The target was an ester cyclase from Haloarchaeobius: MPGGQEHLSSTEYERIVRRLVEQGHDGGNPTVFYEYFSQDCVLMSDPERAFGPSELADRIIRFHEAVPDMTERVQSIHVDGDVVVVRTVREGTFENEWRLVIEGEELVFDPTGEQFRCELAYTGRFEDGEIVEIDGYGHNDLWFAMGIIPDPFSFAR

The starting design was a 75-residue minibinder: MREISSEDNKAKMEVVDEFVERAAERGVPPEVVDNLGEILKAAVKRLKVSNLAEAVEALRKLFEEELEAILEKRQ

The site comprised a strand and loop region of the target, roughly E97 to T112, and a C-terminal stretch from H139 to A156. The binder met the first mainly through the loop between its second and third helices, the end of helix 2 and the start of helix 3. The rest of those two helices lay against the largely nonpolar second stretch. All structures and binding effects were computational predictions, with no experimental measurements behind them. Each round was compared with the reference, the best design up to that point.

Round 1 combined V15T and I39F, and predicted binding was far worse than that of the reference. Binder V15, in helix 1, had made no consistent target contact, whereas I39, in helix 2, had rested against target I149. The variant could not be placed reliably, so its contacts were unknown. A rigid phenyl ring may have been too bulky beside I149.

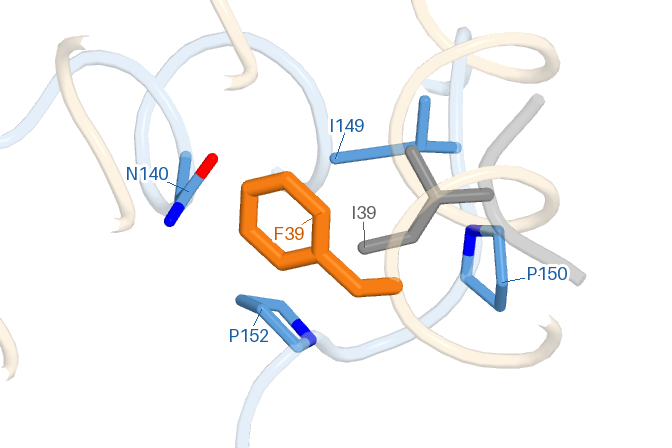
I39F near target I149, P150 and P152, with the old side chain gray, the new one orange and target residues blue. Throughout, dashed lines are the polar contacts of just the one model drawn; only those that persist from model to model count as bonds in the text.

In round 2, with E31Y, F63A and E66Q, predicted association was strongly disfavored. Binder E31 had touched target F155. In helix 3, F63 had lain against target H139, N140, W143 and I149, and E66 had hydrogen-bonded to H139. No dependable complex emerged. Cutting F63 to a methyl group plausibly left a cavity, though the three effects could not be separated.

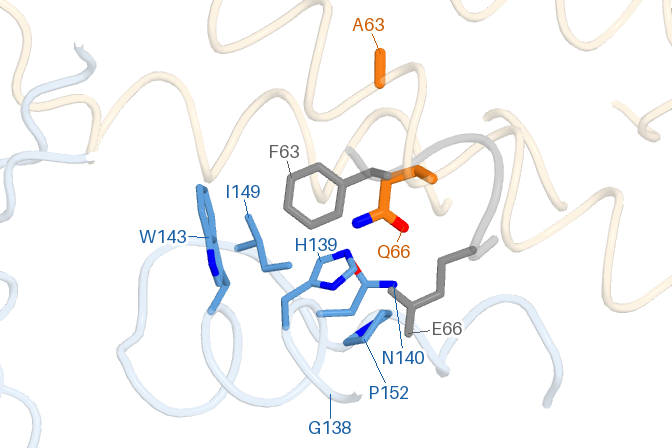
E66Q and F63A beside target H139, N140, W143 and I149.

The round 3 variant, K48R with L59I and L62V, was expected to bind much less tightly. Binder loop residue K48 had formed salt bridges with target E97 and D110, while L59 and L62 had flanked target W143. The binding mode became uncertain. Arginine preserved the charge, but isoleucine and valine branch close to the backbone and may have fitted the helix and the tryptophan less well.

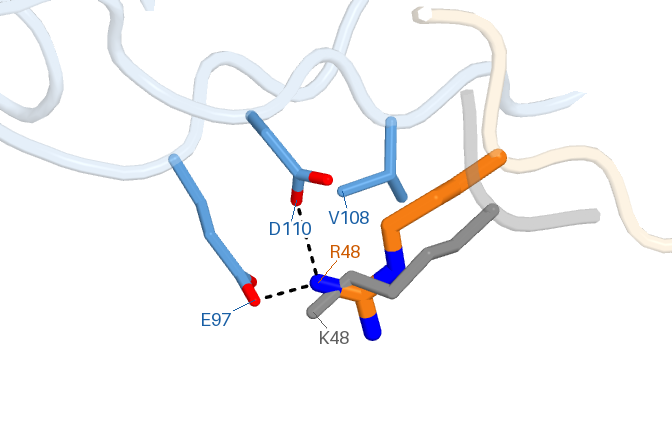
K48R with target E97, V108 and D110.

For round 4, modelling suggested that N35L, A55Y and L59I greatly hindered recognition. Binder N35, in helix 2, had contacted target F155, and both A55 and L59 had met target L107. No clear arrangement was found. Tyrosine may have overfilled the space held by alanine, and L59I, shared with round 3, was also suspect.

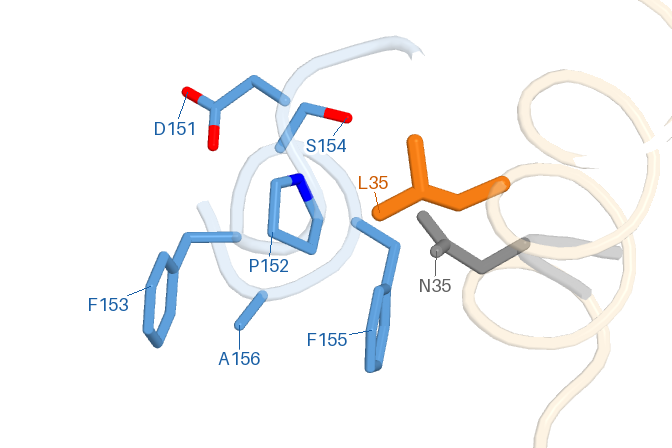
N35L near target P152, F153 and F155.

Adding I39L, E66A and I70M in round 5 was predicted to make binding much weaker. The original binder residues had engaged target I149, H139 with N140, and F153 with F155, respectively. The variant had no trustworthy placement. Two replacements stayed nonpolar but changed shape, and alanine removed the side-chain hydrogen bond at position 66.

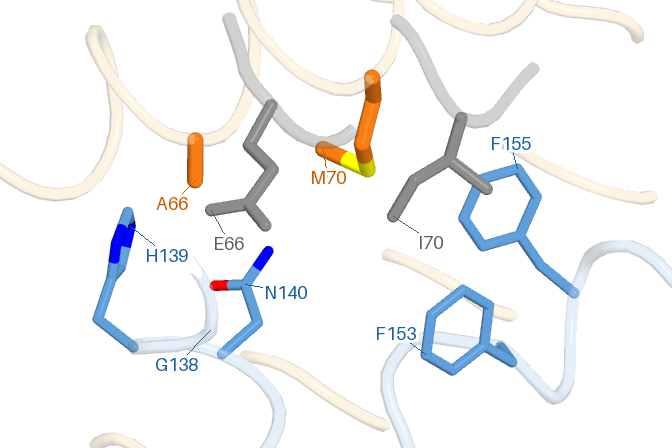
E66A and I70M beside target H139, N140, F153 and F155.

Once A42W and L47F were introduced in round 6, the computed interaction weakened sharply. Binder A42 had only grazed target I148, I149 and P150, and L47, in the loop, had sat against target L107 and F109. The new contacts could not be assigned. Two added aromatic side chains may have exceeded the room between the partners.

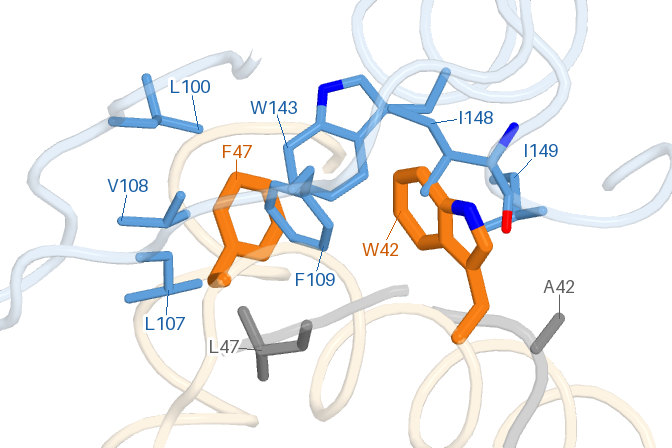
A42W and L47F among target L107, F109, I148 and I149.

Round 7 paired L59Q with L67K, and predicted binding fell far below that of the reference. Both leucines of binder helix 3 had covered nonpolar target side chains, L107 and W143 for the first and F155 for the second. The complex was no longer well defined. Burying an amide or a charge against such surfaces costs hydration, a likely reason for the loss.

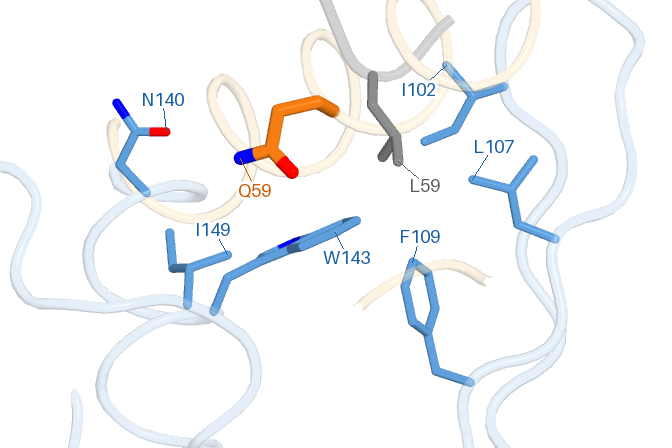
L59Q near target I102, L107 and W143.

With N35E and V49L in round 8, modelled association was heavily disfavored. Binder N35 had lain on target F155, and the loop residue V49 had brushed target E106 and L107. No reliable geometry was obtained. A carboxylate would be a poor neighbor for the phenyl ring and nearby target D151, although the larger leucine might also have disturbed the loop.

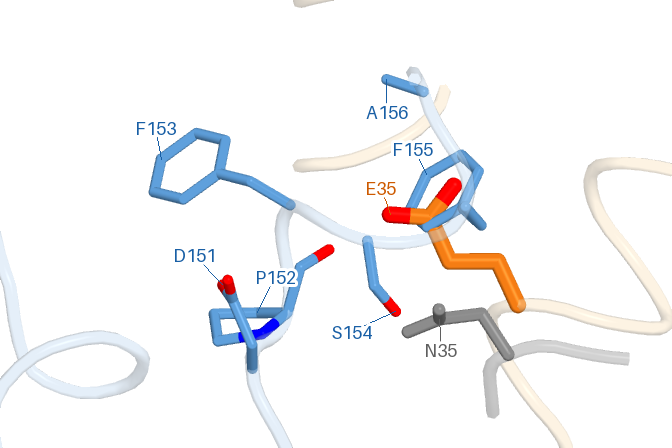
N35E near target D151, P152 and F155.

The R46W and K48Q variant of round 9 was expected to bind far less tightly. Binder R46, at the end of helix 2, had hydrogen-bonded to the backbone of target D110 and P111, and K48 had paired with target E97 and D110. The variant's position was unresolved. Removing two positive charges beside this acidic patch probably cost attraction, and glutamine could not form the salt bridges.

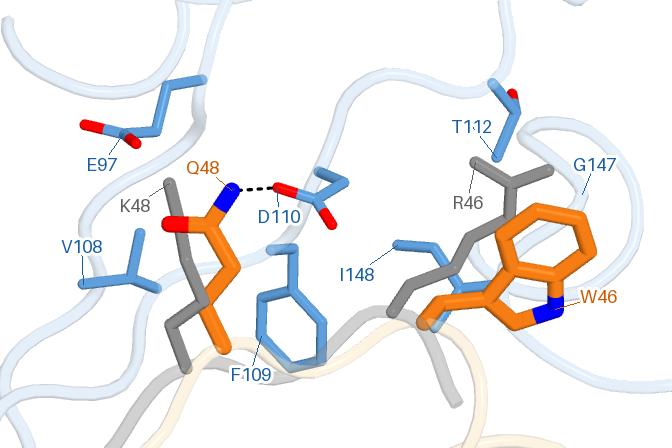
R46W and K48Q beside target E97, D110 and T112.

In round 10, the calculations indicated that I39A and I70V severely hindered recognition. Binder I39 had covered target I149, and I70 had met target F153 and F155. No credible complex resulted. Both replacements shortened a nonpolar side chain and may have left gaps against the target's C-terminal stretch.

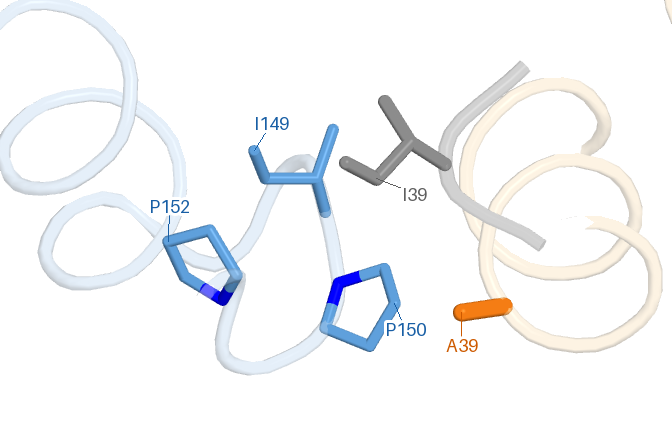
I39A near target I149, P150 and P152.

Adding K48F and E66K in round 11 was predicted to weaken binding greatly. Binder K48 had supplied the salt bridges to target E97 and D110, and E66 the hydrogen bond to target H139. The variant found no convincing fit. Phenylalanine offered the carboxylates no partner, while lysine turned a hydrogen-bond acceptor into a positively charged donor.

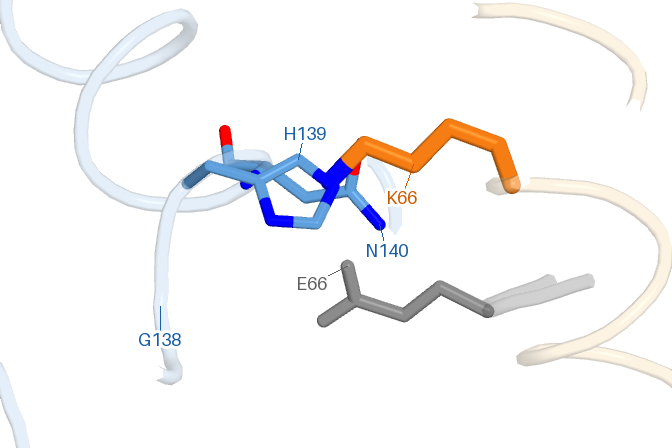
E66K beside target H139 and N140.

When E54Q, F63V and E66D were introduced in round 12, the modelled interaction weakened drastically. Binder E54 had sat close to the like charge of target E105, while F63 and E66 had engaged the region around target H139 and N140. The placement was unreliable. Any relief of repulsion by glutamine was presumably outweighed by the lost aromatic ring, the shorter reach of aspartate, or both.

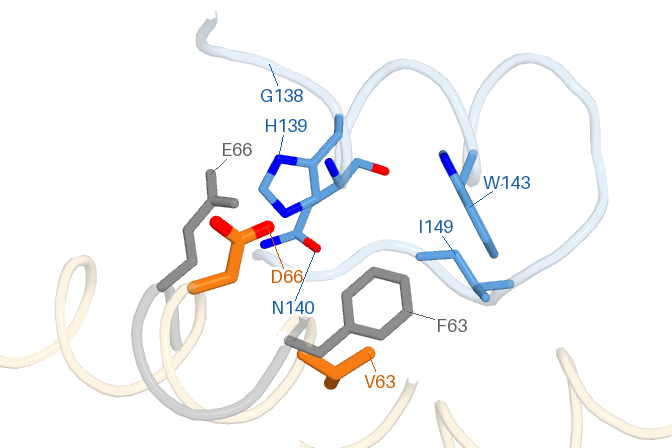
E66D and F63V near target H139, N140, W143 and I149.

Round 13 combined I39Y and N51E, with predicted binding far poorer than that of the reference. Binder I39 had contacted target I149, and loop residue N51 had been at the margin of target E105. No new contacts could be established. Glutamate may have repelled E105. Position 39 had now been made larger, smaller and differently branched, always alongside other replacements, which hinted at a preference for the shape of isoleucine.

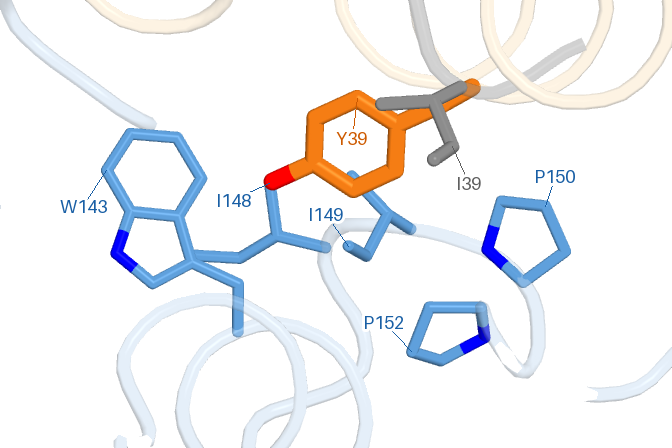
I39Y among target W143, I148, I149 and P150.

For L47N, N51D and K61R in round 14, computed association was strongly disfavored. Binder L47 had rested on target L107 and F109, N51 had skirted target E105, and K61, in helix 3, had formed a salt bridge with target E103. The binding mode was indeterminate. Asparagine probably suited the nonpolar patch poorly, and aspartate again put a negative charge near E105.

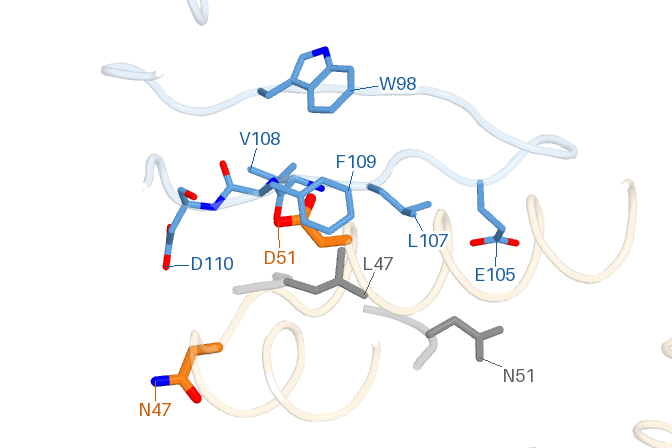
L47N and N51D near target E105, L107 and F109.

The round 15 variant, N35M with A58V, was expected to bind more tightly. Binder M35 kept the contact with target F155, and V58, in helix 3, touched target E105 as well as I102, which alanine had already reached. Binder K61 lost its packing against target E103 but kept the salt bridge. Flexible, nonpolar methionine plausibly suited the phenyl ring better than an amide, and valine may have filled spare room, but neither was tested alone. Both were carried forward in the new reference.

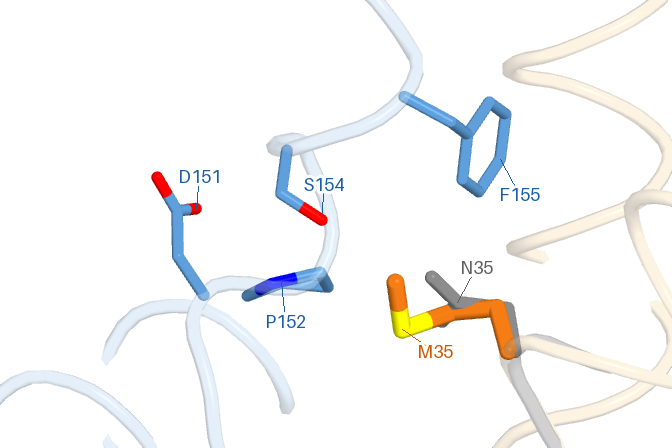
N35M with target P152 and F155.

In round 16, modelling suggested that I4G, M35Q and E66S greatly impaired recognition. Binder I4 had been only marginally in touch with target D110. In this reference, M35 lay on target F155 and E66 hydrogen-bonded to target N140. The variant could not be positioned with confidence. Glutamine restored polarity beside F155, and serine was probably too short to stand in for glutamate.

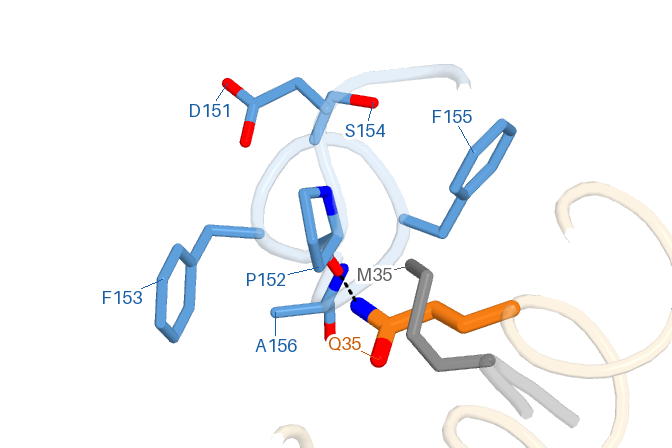
M35Q near target P152, F153 and F155.

Adding A43Y, V58L and K61R in round 17 was predicted to make binding much weaker. Binder A43, in helix 2, had lightly touched target F109, I148 and I149, V58 had met target I102 and E105, and K61 had paired with target E103. No dependable arrangement was found. All three side chains grew, so crowding was a plausible cause, particularly from tyrosine.

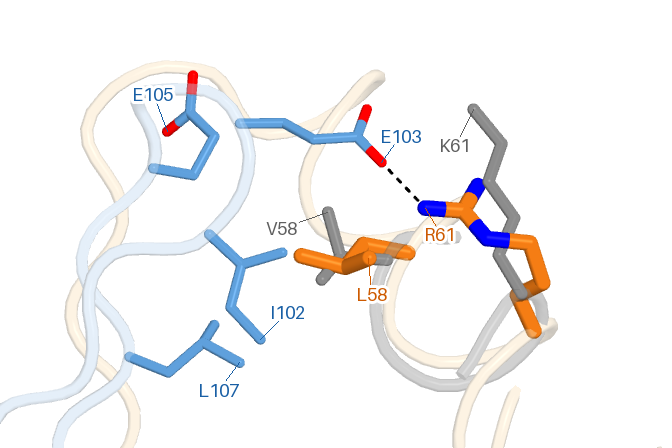
V58L and K61R beside target I102, E103 and E105.

Once K48R, V49S and E65R were introduced in round 18, the predicted interaction strengthened. Binder R48 retained the salt bridges to target E97 and D110 and the backbone hydrogen bond to V108. S49 gave up valine's contact with target L107 and only grazed E106. In helix 3, R65 hydrogen-bonded to target S45, where glutamate had made no lasting contact.

Elsewhere, binder A55 gained contact with target L107, L59 reached F109, and E66 added a hydrogen bond to the N140 backbone. Binder V58 lost its contact with target E105, and L62 lost a backbone hydrogen bond to H139. The new bond to S45 may have helped, but no replacement was isolated. The result also suggested that the loss in round 3 had come from L59I or L62V rather than K48R. All three replacements were kept.

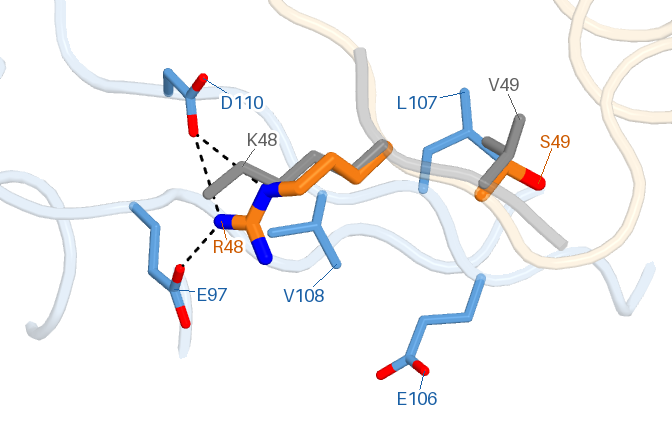
K48R and V49S with target E97, E106, L107, V108 and D110.

The best design overall carried N35M, K48R, V49S, A58V and E65R. It had a confidently modelled interface and was predicted to bind far better than the starting design: MREISSEDNKAKMEVVDEFVERAAERGVPPEVVDMLGEILKAAVKRLRSSNLAEAVEVLRKLFERELEAILEKRQ

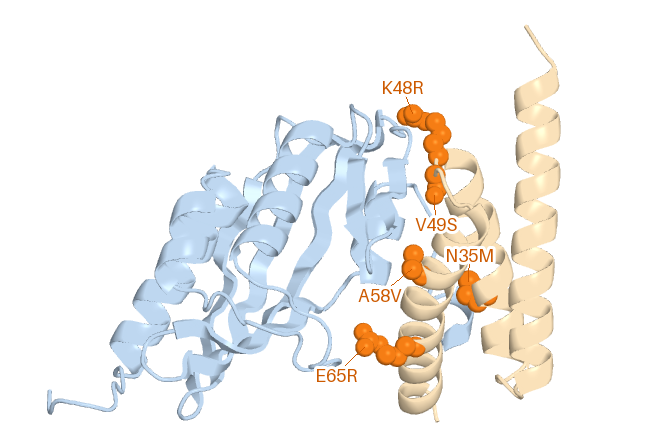
The final complex, with the target pale blue, the binder pale orange and side chains that differ from the start as orange spheres.

Because every round changed several residues, preferences at single positions remained inferences. The predictions favored a closely fitted nonpolar core, with binder L47, A55, V58 and L59 around target L107, and L59, L62 and aromatic F63 around target W143. Along the target's C-terminal stretch, they favored isoleucine at binder position 39 against I149 and P150, and M35, L67, I70 and L71 against F155.

Around that core, the predictions favored a positive side chain at binder position 48 for target E97 and D110, with R46 and R48 making backbone hydrogen bonds to D110 and V108. The best design also used K61 for target E103, R65 for S45 and a full-length glutamate at 66 for H139 and N140. The changes to avoid, on these predictions, were aromatic bulk at binder positions 39, 42, 43, 47 and 55, shortened or polar side chains in the nonpolar core, loss of the charge at 48, added negative charge near target E105, and replacement of E66.